The surface this nanobody covered was a largely helical face of a pentatricopeptide repeat-containing protein from Pentapetalae, where hydrophobic side chains lay among glutamates and arginines.

Target: MKQVVQKARLTPRPVIVMKVMATLRANREIWKAVELIEFLERKGIPVGFESYELVVEGCLECCEYVLTGKVIVAMTERGFIPYIRVRQKVVEGLVNVNEFKLAYSVRESFAELGS

Starting nanobody: QVQLVESGGGLVQAGGSLRLSCAVSGRTFSLRELGWFRQAPGKEREFVATITARGVLTLYADSVKGRFTISRDTAKNMVFLQMNSLKIEDTALYYCAVARVVSILGPLSRDDVDYWGQGTQVTVSS

Predicted starting complex, target first:
Amino acid sequence: MKQVVQKARLTPRPVIVMKVMATLRANREIWKAVELIEFLERKGIPVGFESYELVVEGCLECCEYVLTGKVIVAMTERGFIPYIRVRQKVVEGLVNVNEFKLAYSVRESFAELGS
Amino acid sequence: QVQLVESGGGLVQAGGSLRLSCAVSGRTFSLRELGWFRQAPGKEREFVATITARGVLTLYADSVKGRFTISRDTAKNMVFLQMNSLKIEDTALYYCAVARVVSILGPLSRDDVDYWGQGTQVTVSS
């Protein structure tokens, strides 16, 4: 994905981005999926809700709770609202790894979006 | 037109404190990640701190962590940098910045910035 965008200067279609994210999640390459989100956003290529959701779910599956919290902040800054299950799991996971400040911050981001 | 106006720079002794302010024009900037960068003589402009649009998450360069605090006032479209325990190596021109992206994995680079202020000089003497 990154090489095609840089080399050919093409804007990938949203369905292709989502398919790549799904593949990275399936292979548990979730750090690469987050890197891809950042790359696409730096290039001004929109990353949709479905792609964020795939990556967040993958982060949770890999028990990467700090990474999940950071991705969720980016997600909510775009106006995307994570599902209630995701909100609960990330906060619980952050508490379980003693990341209380980030857990509080993530909970506050949900409150500011409303329900 | 986007304008960023920094203030609060000056001369201070090592161990002292300063508070930088930046007024950001335009209503859309209440919705953007804001930050501070600095450039020492002969060096490249480097990341100092960022704060998300809602103020929920802050990020600091390792060299300033624990000494500097970024904050923002969304109603007034301002961002602040409280600098404590200043060191000689903190001497630099400090720039207010409007980020293109939300930082997830690490510090922003200068290429991640859409708009820069003109800078305010901070000089720390021994």

Residues are numbered sequentially along each chain, without an antibody numbering scheme. All structures and outcomes here were computed, and none was measured. Each design was built on the best one so far, called the reference, and compared with it.

## Design 1: L105P

The binder's Leu105, in CDR3, lay against the target's Trp31, Val34, Glu35 and Glu38, and its backbone hydrogen-bonded to Glu38. With L105P applied, predicted binding fell sharply, and the complex could not be modelled reliably. Proline lacks a backbone NH and leucine's reach, so it may have disrupted both the bond and the packing.

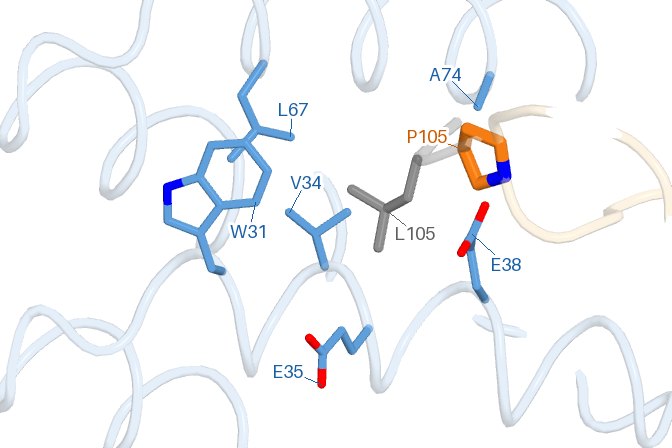
L105P laid onto the reference pose near target Trp31, Val34 and Glu38, with the old side chain gray, the new one orange and target residues blue. Here and below, any dashes link polar atoms that lie close in one sampled model; the text counts only contacts that most of the models share.

## Design 2: V101Y

Val101 in CDR3 touched the target's Glu41 and Arg42. For predicted binding, V101Y was beneficial, and it became the reference. Tyrosine kept both contacts and added Glu38, while binder Val56 picked up target Val73. A ring with a polar tip plausibly suited these long, charged side chains.

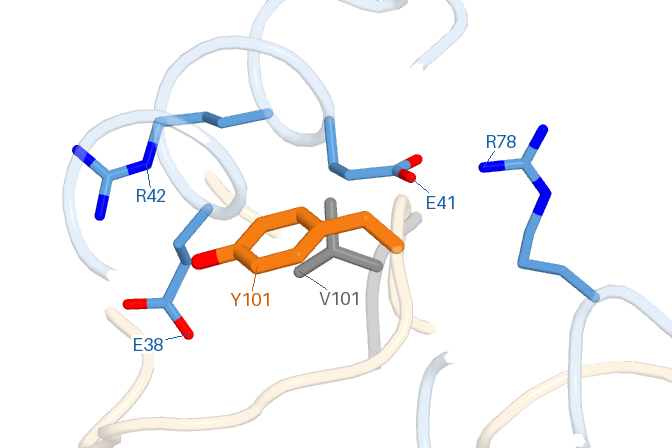
V101Y beside target Glu38, Glu41 and Arg42.

## Design 3: L57I

Leu57 in CDR2 rested on the target's Val73. Grafting L57I onto the reference loosened its modelled grip. Isoleucine still touched Val73, but binder Val56 no longer did, perhaps because branching nearer the backbone nudged the loop.

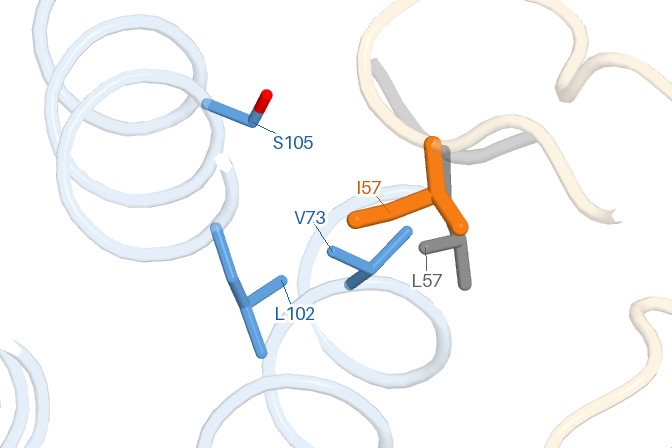
L57I near target Val73, Leu102 and Ser105.

## Design 4: R100P and Y101V

In CDR3, Arg100 only grazed the target's Arg42, while Tyr101 covered Glu38, Glu41 and Arg42. When R100P and Y101V were applied together, predicted binding went down. Proline made no lasting contact, and valine reached only Arg42. Losing the ring likely hurt, consistent with design 2, though proline may have contributed.

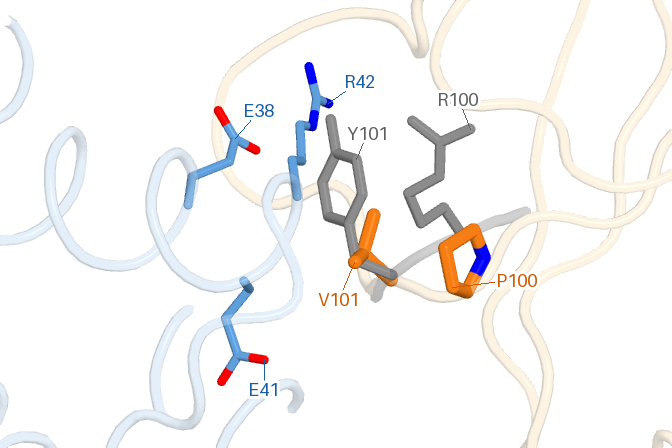
R100P and Y101V facing target Glu38, Glu41 and Arg42.

## Design 5: L57W

For computed binding, L57W, which replaced the leucine on target Val73, was roughly neutral, and the reference stayed. Tryptophan kept Val73 and reached the target's Lys101, Leu102 and Ser105. Binder Val56, however, traded its packing on Val73 and Ser105 for Glu108, possibly cancelling any gain.

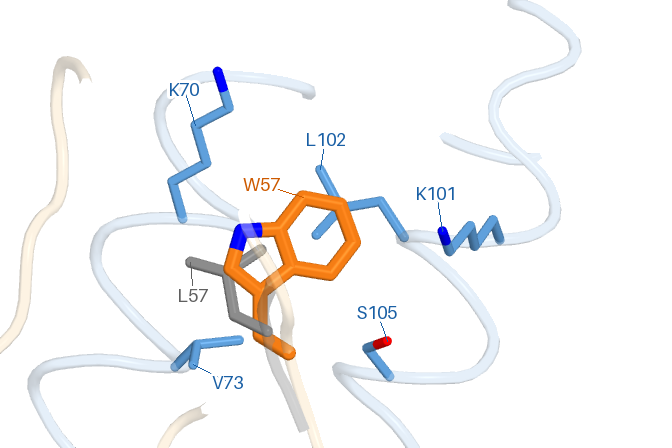
L57W among target Val73, Lys101, Leu102 and Ser105.

## Design 6: I104F and D112W

In CDR3, Ile104 nestled against the target's Glu38, Lys70, Val71 and Ala74, with a backbone hydrogen bond to Glu38, and Asp112 formed a salt bridge with Arg42. Adding I104F and D112W greatly weakened the predicted grip and left no trustworthy pose. Phenylalanine may have crowded its site, and tryptophan cannot form a salt bridge, but the two effects could not be separated.

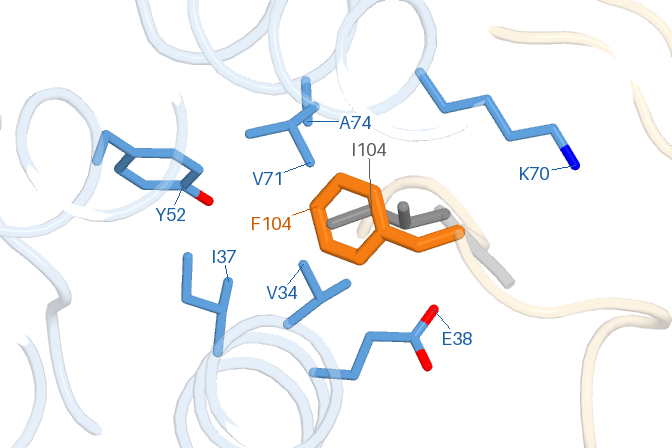
I104F near target Val34, Lys70, Val71 and Ala74.

## Design 7: R54L and R100S

Arg54 in CDR2 touched the target's Glu77, Ser109 and Glu112, with hydrogen bonds to Thr76 and Glu77 and a salt bridge to Glu112. Binder Arg100 brushed target Arg42. With R54L and R100S, predicted binding dropped steeply. Leucine kept the backbone bond to Glu77 but lost the Thr76 bond, the Ser109 contact and the salt bridge, and serine had no steady partner. Putting a hydrophobe in this polar spot may have been costly, though neither mutation was tested alone.

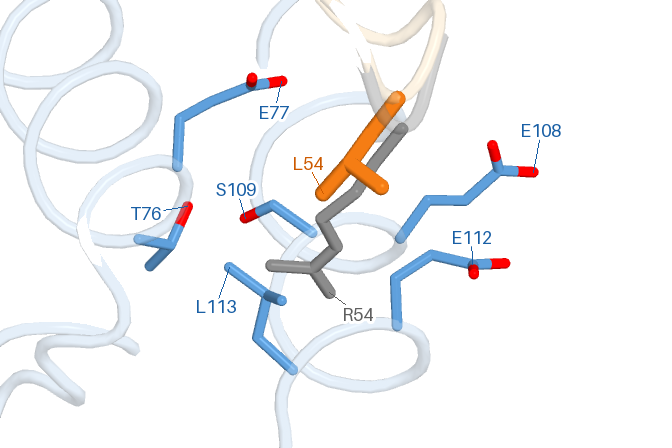
R54L near target Thr76, Glu77, Ser109 and Glu112.

## Design 8: I104Q

I104Q changed only the isoleucine lying against target Glu38, Lys70, Val71 and Ala74. For predicted binding it was highly detrimental, and no dependable pose emerged. A polar amide was probably a poor match for the nonpolar surface around Val71 and Ala74.

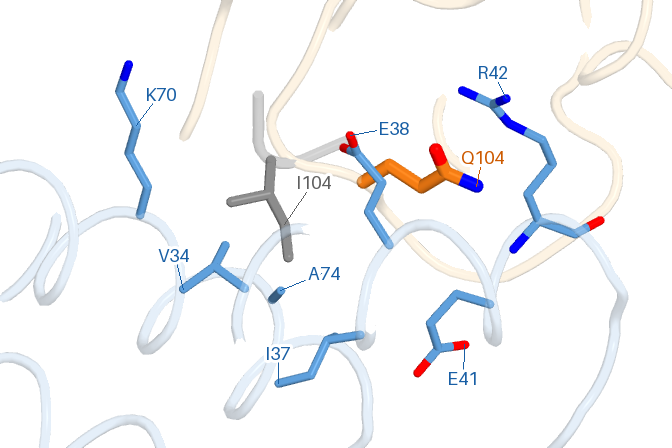
I104Q laid onto the reference pose near target Val34, Glu38, Lys70 and Ala74.

## Design 9: Y101W

Binder Tyr101 spanned the target's Glu38, Glu41 and Arg42. Grafting on Y101W loosened the computed grip. Tryptophan retained only Arg42, suggesting that the site favored tyrosine's particular shape or hydroxyl over sheer size.

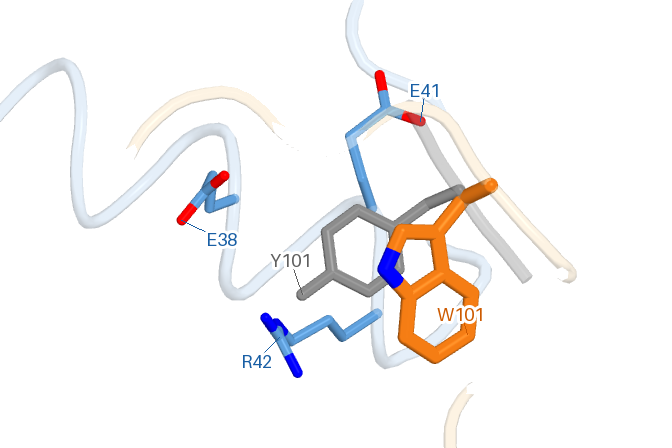
Y101W beside target Glu38, Glu41 and Arg42.

## Design 10: A53G

Ala53 in CDR2 hydrogen-bonded through its backbone to the target's Glu77. Once A53G was applied, predicted binding rose substantially, making this the new reference. Glycine kept the bond, and binder Thr52 gained target Val73. Yet Arg54 lost its salt bridge to target Glu112, and Val56 its backbone bond to target Ser105. These contacts did not explain the gain, though glycine's flexibility may have relieved strain in the loop.

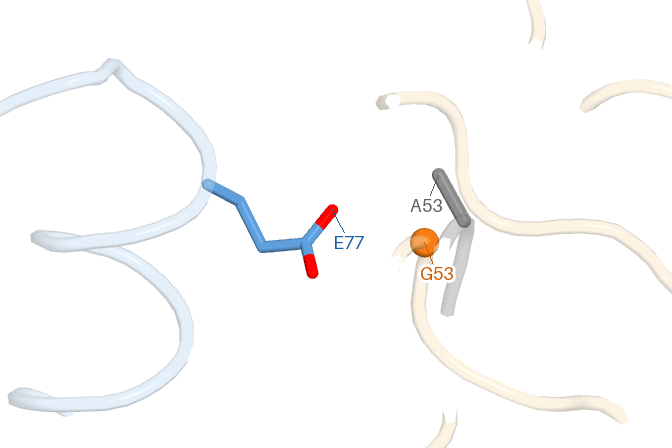
A53G next to target Glu77.

## Design 11: D112E

The binder's Asp112 paired with the target's Arg42. For modelled binding, D112E was strongly detrimental. Glutamate kept the salt bridge and also packed against Arg42, so the contacts offered no explanation. Its extra methylene may have made the geometry less favorable.

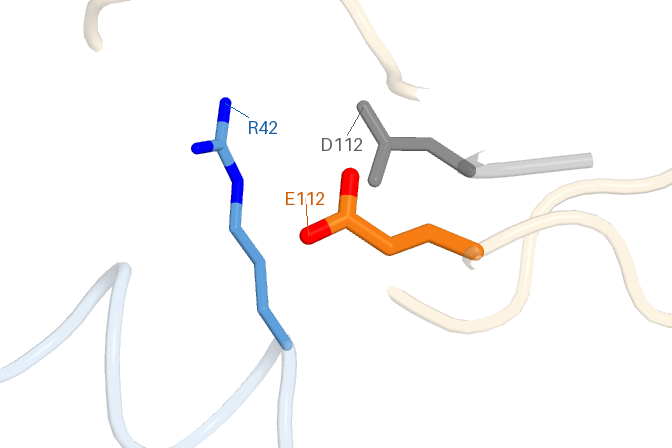
D112E opposite target Arg42.

## Design 12: L57D

Binder Leu57 now touched the target's Lys70 and Val73. Introducing L57D loosened the predicted grip severely. Aspartate left both and only skimmed target Leu102 and Ser105. CDR1 gained contacts with target Glu77, but Arg54 lost its backbone bond there, and Val56 lost Val73 and Ser109. A short, charged side chain probably could not cover this hydrophobic spot.

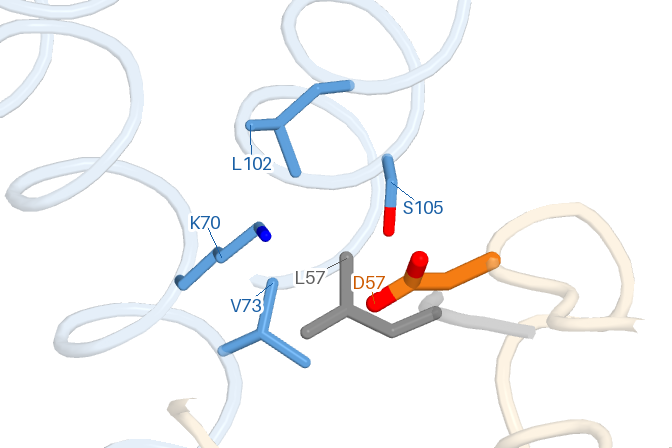
L57D near target Lys70, Val73, Leu102 and Ser105.

## Design 13: V56H

Val56 in CDR2 contacted the target's Val73, Ser105, Val106 and Ser109. With V56H, predicted binding stayed about flat, and the mutation was not kept. Histidine held Val73 and Ser109, reached Glu108, and hydrogen-bonded to Glu112 and, through its backbone, to Ser105. It gave up Val106, so new polar bonds may simply have offset lost packing.

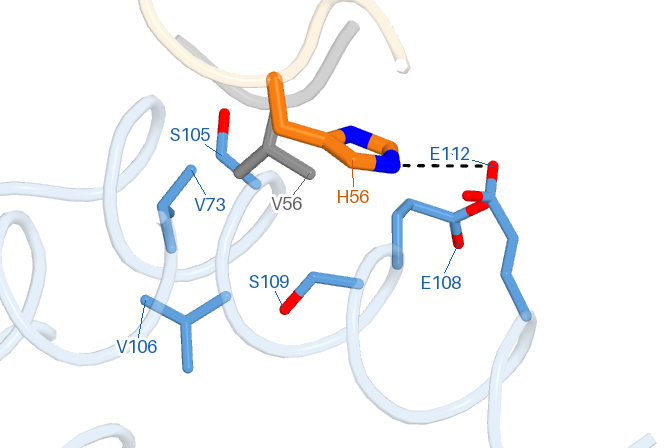
V56H among target Val73, Ser105, Ser109 and Glu112.

## Design 14: R54S and Y101I

Binder Arg54 now made just a backbone bond to target Glu77, while Tyr101 still covered Glu38, Glu41 and Arg42. For predicted binding, R54S with Y101I was detrimental. Serine preserved the bond, but isoleucine missed Glu38. That echoed the other replacements for tyrosine, although either mutation could have been responsible.

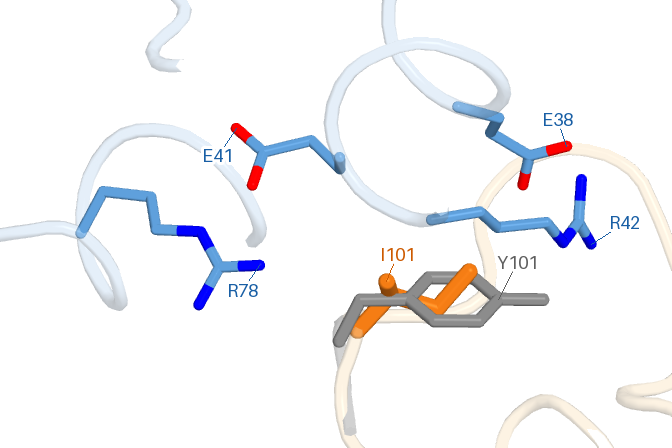
Y101I beside target Glu38, Glu41 and Arg42.

## Design 15: A99S and S103A

In CDR3, Ala99 had no regular target contact, and Ser103 only brushed target Glu38. Grafting A99S and S103A onto the reference improved its predicted grip, and both were kept. Neither position gained a contact. Elsewhere, binder Arg32 and Thr52 met target Glu77, Arg32 came near the like-charged Arg78, and some CDR2 contacts with Val73 and Lys70 disappeared. The benefit may have come indirectly through loop shape, and could not be assigned to either mutation.

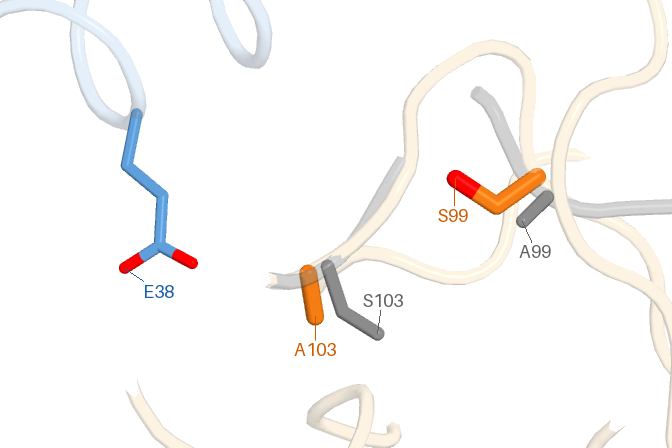
A99S and S103A with target Glu38.

## The final design

The best design overall carried A53G, A99S, V101Y and S103A. It was predicted to bind far better than the starting nanobody, with a confidently modelled interface.

Final nanobody: QVQLVESGGGLVQAGGSLRLSCAVSGRTFSLRELGWFRQAPGKEREFVATITGRGVLTLYADSVKGRFTISRDTAKNMVFLQMNSLKIEDTALYYCAVSRYVAILGPLSRDDVDYWGQGTQVTVSS

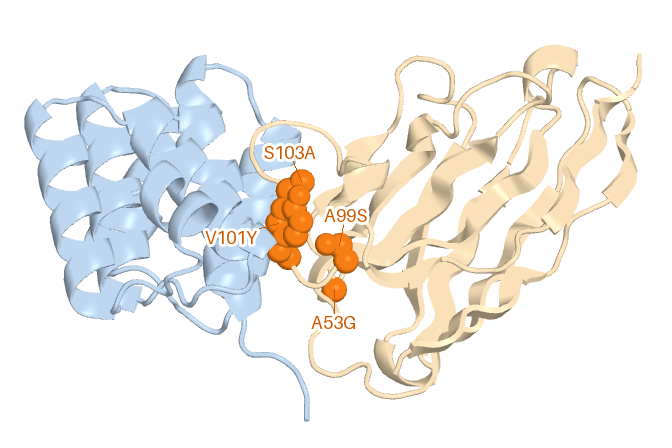
The final complex, with the target pale blue, the binder pale orange and the changed side chains as orange spheres.

## What this target wants

The predictions favored an aliphatic core in CDR3: Ile104 against the target's Val34, Lys70, Val71 and Ala74, and Leu105 against Trp31 and Val34, both with backbone bonds to Glu38. Beside them, they preferred tyrosine at binder position 101, across target Glu38, Glu41 and Arg42, and aspartate at 112 to pair with Arg42.

In CDR2, they favored glycine at 53, with its backbone bonded to target Glu77, and leucine or tryptophan at 57 over Val73. Position 56 accepted valine or histidine. Arg54 looked worth keeping, though it was only ever replaced alongside another mutation.

The changes to avoid, by these predictions, were proline at 105, glutamine at 104, isoleucine or aspartate at 57, tryptophan or valine at 101, and even the conservative glutamate at 112.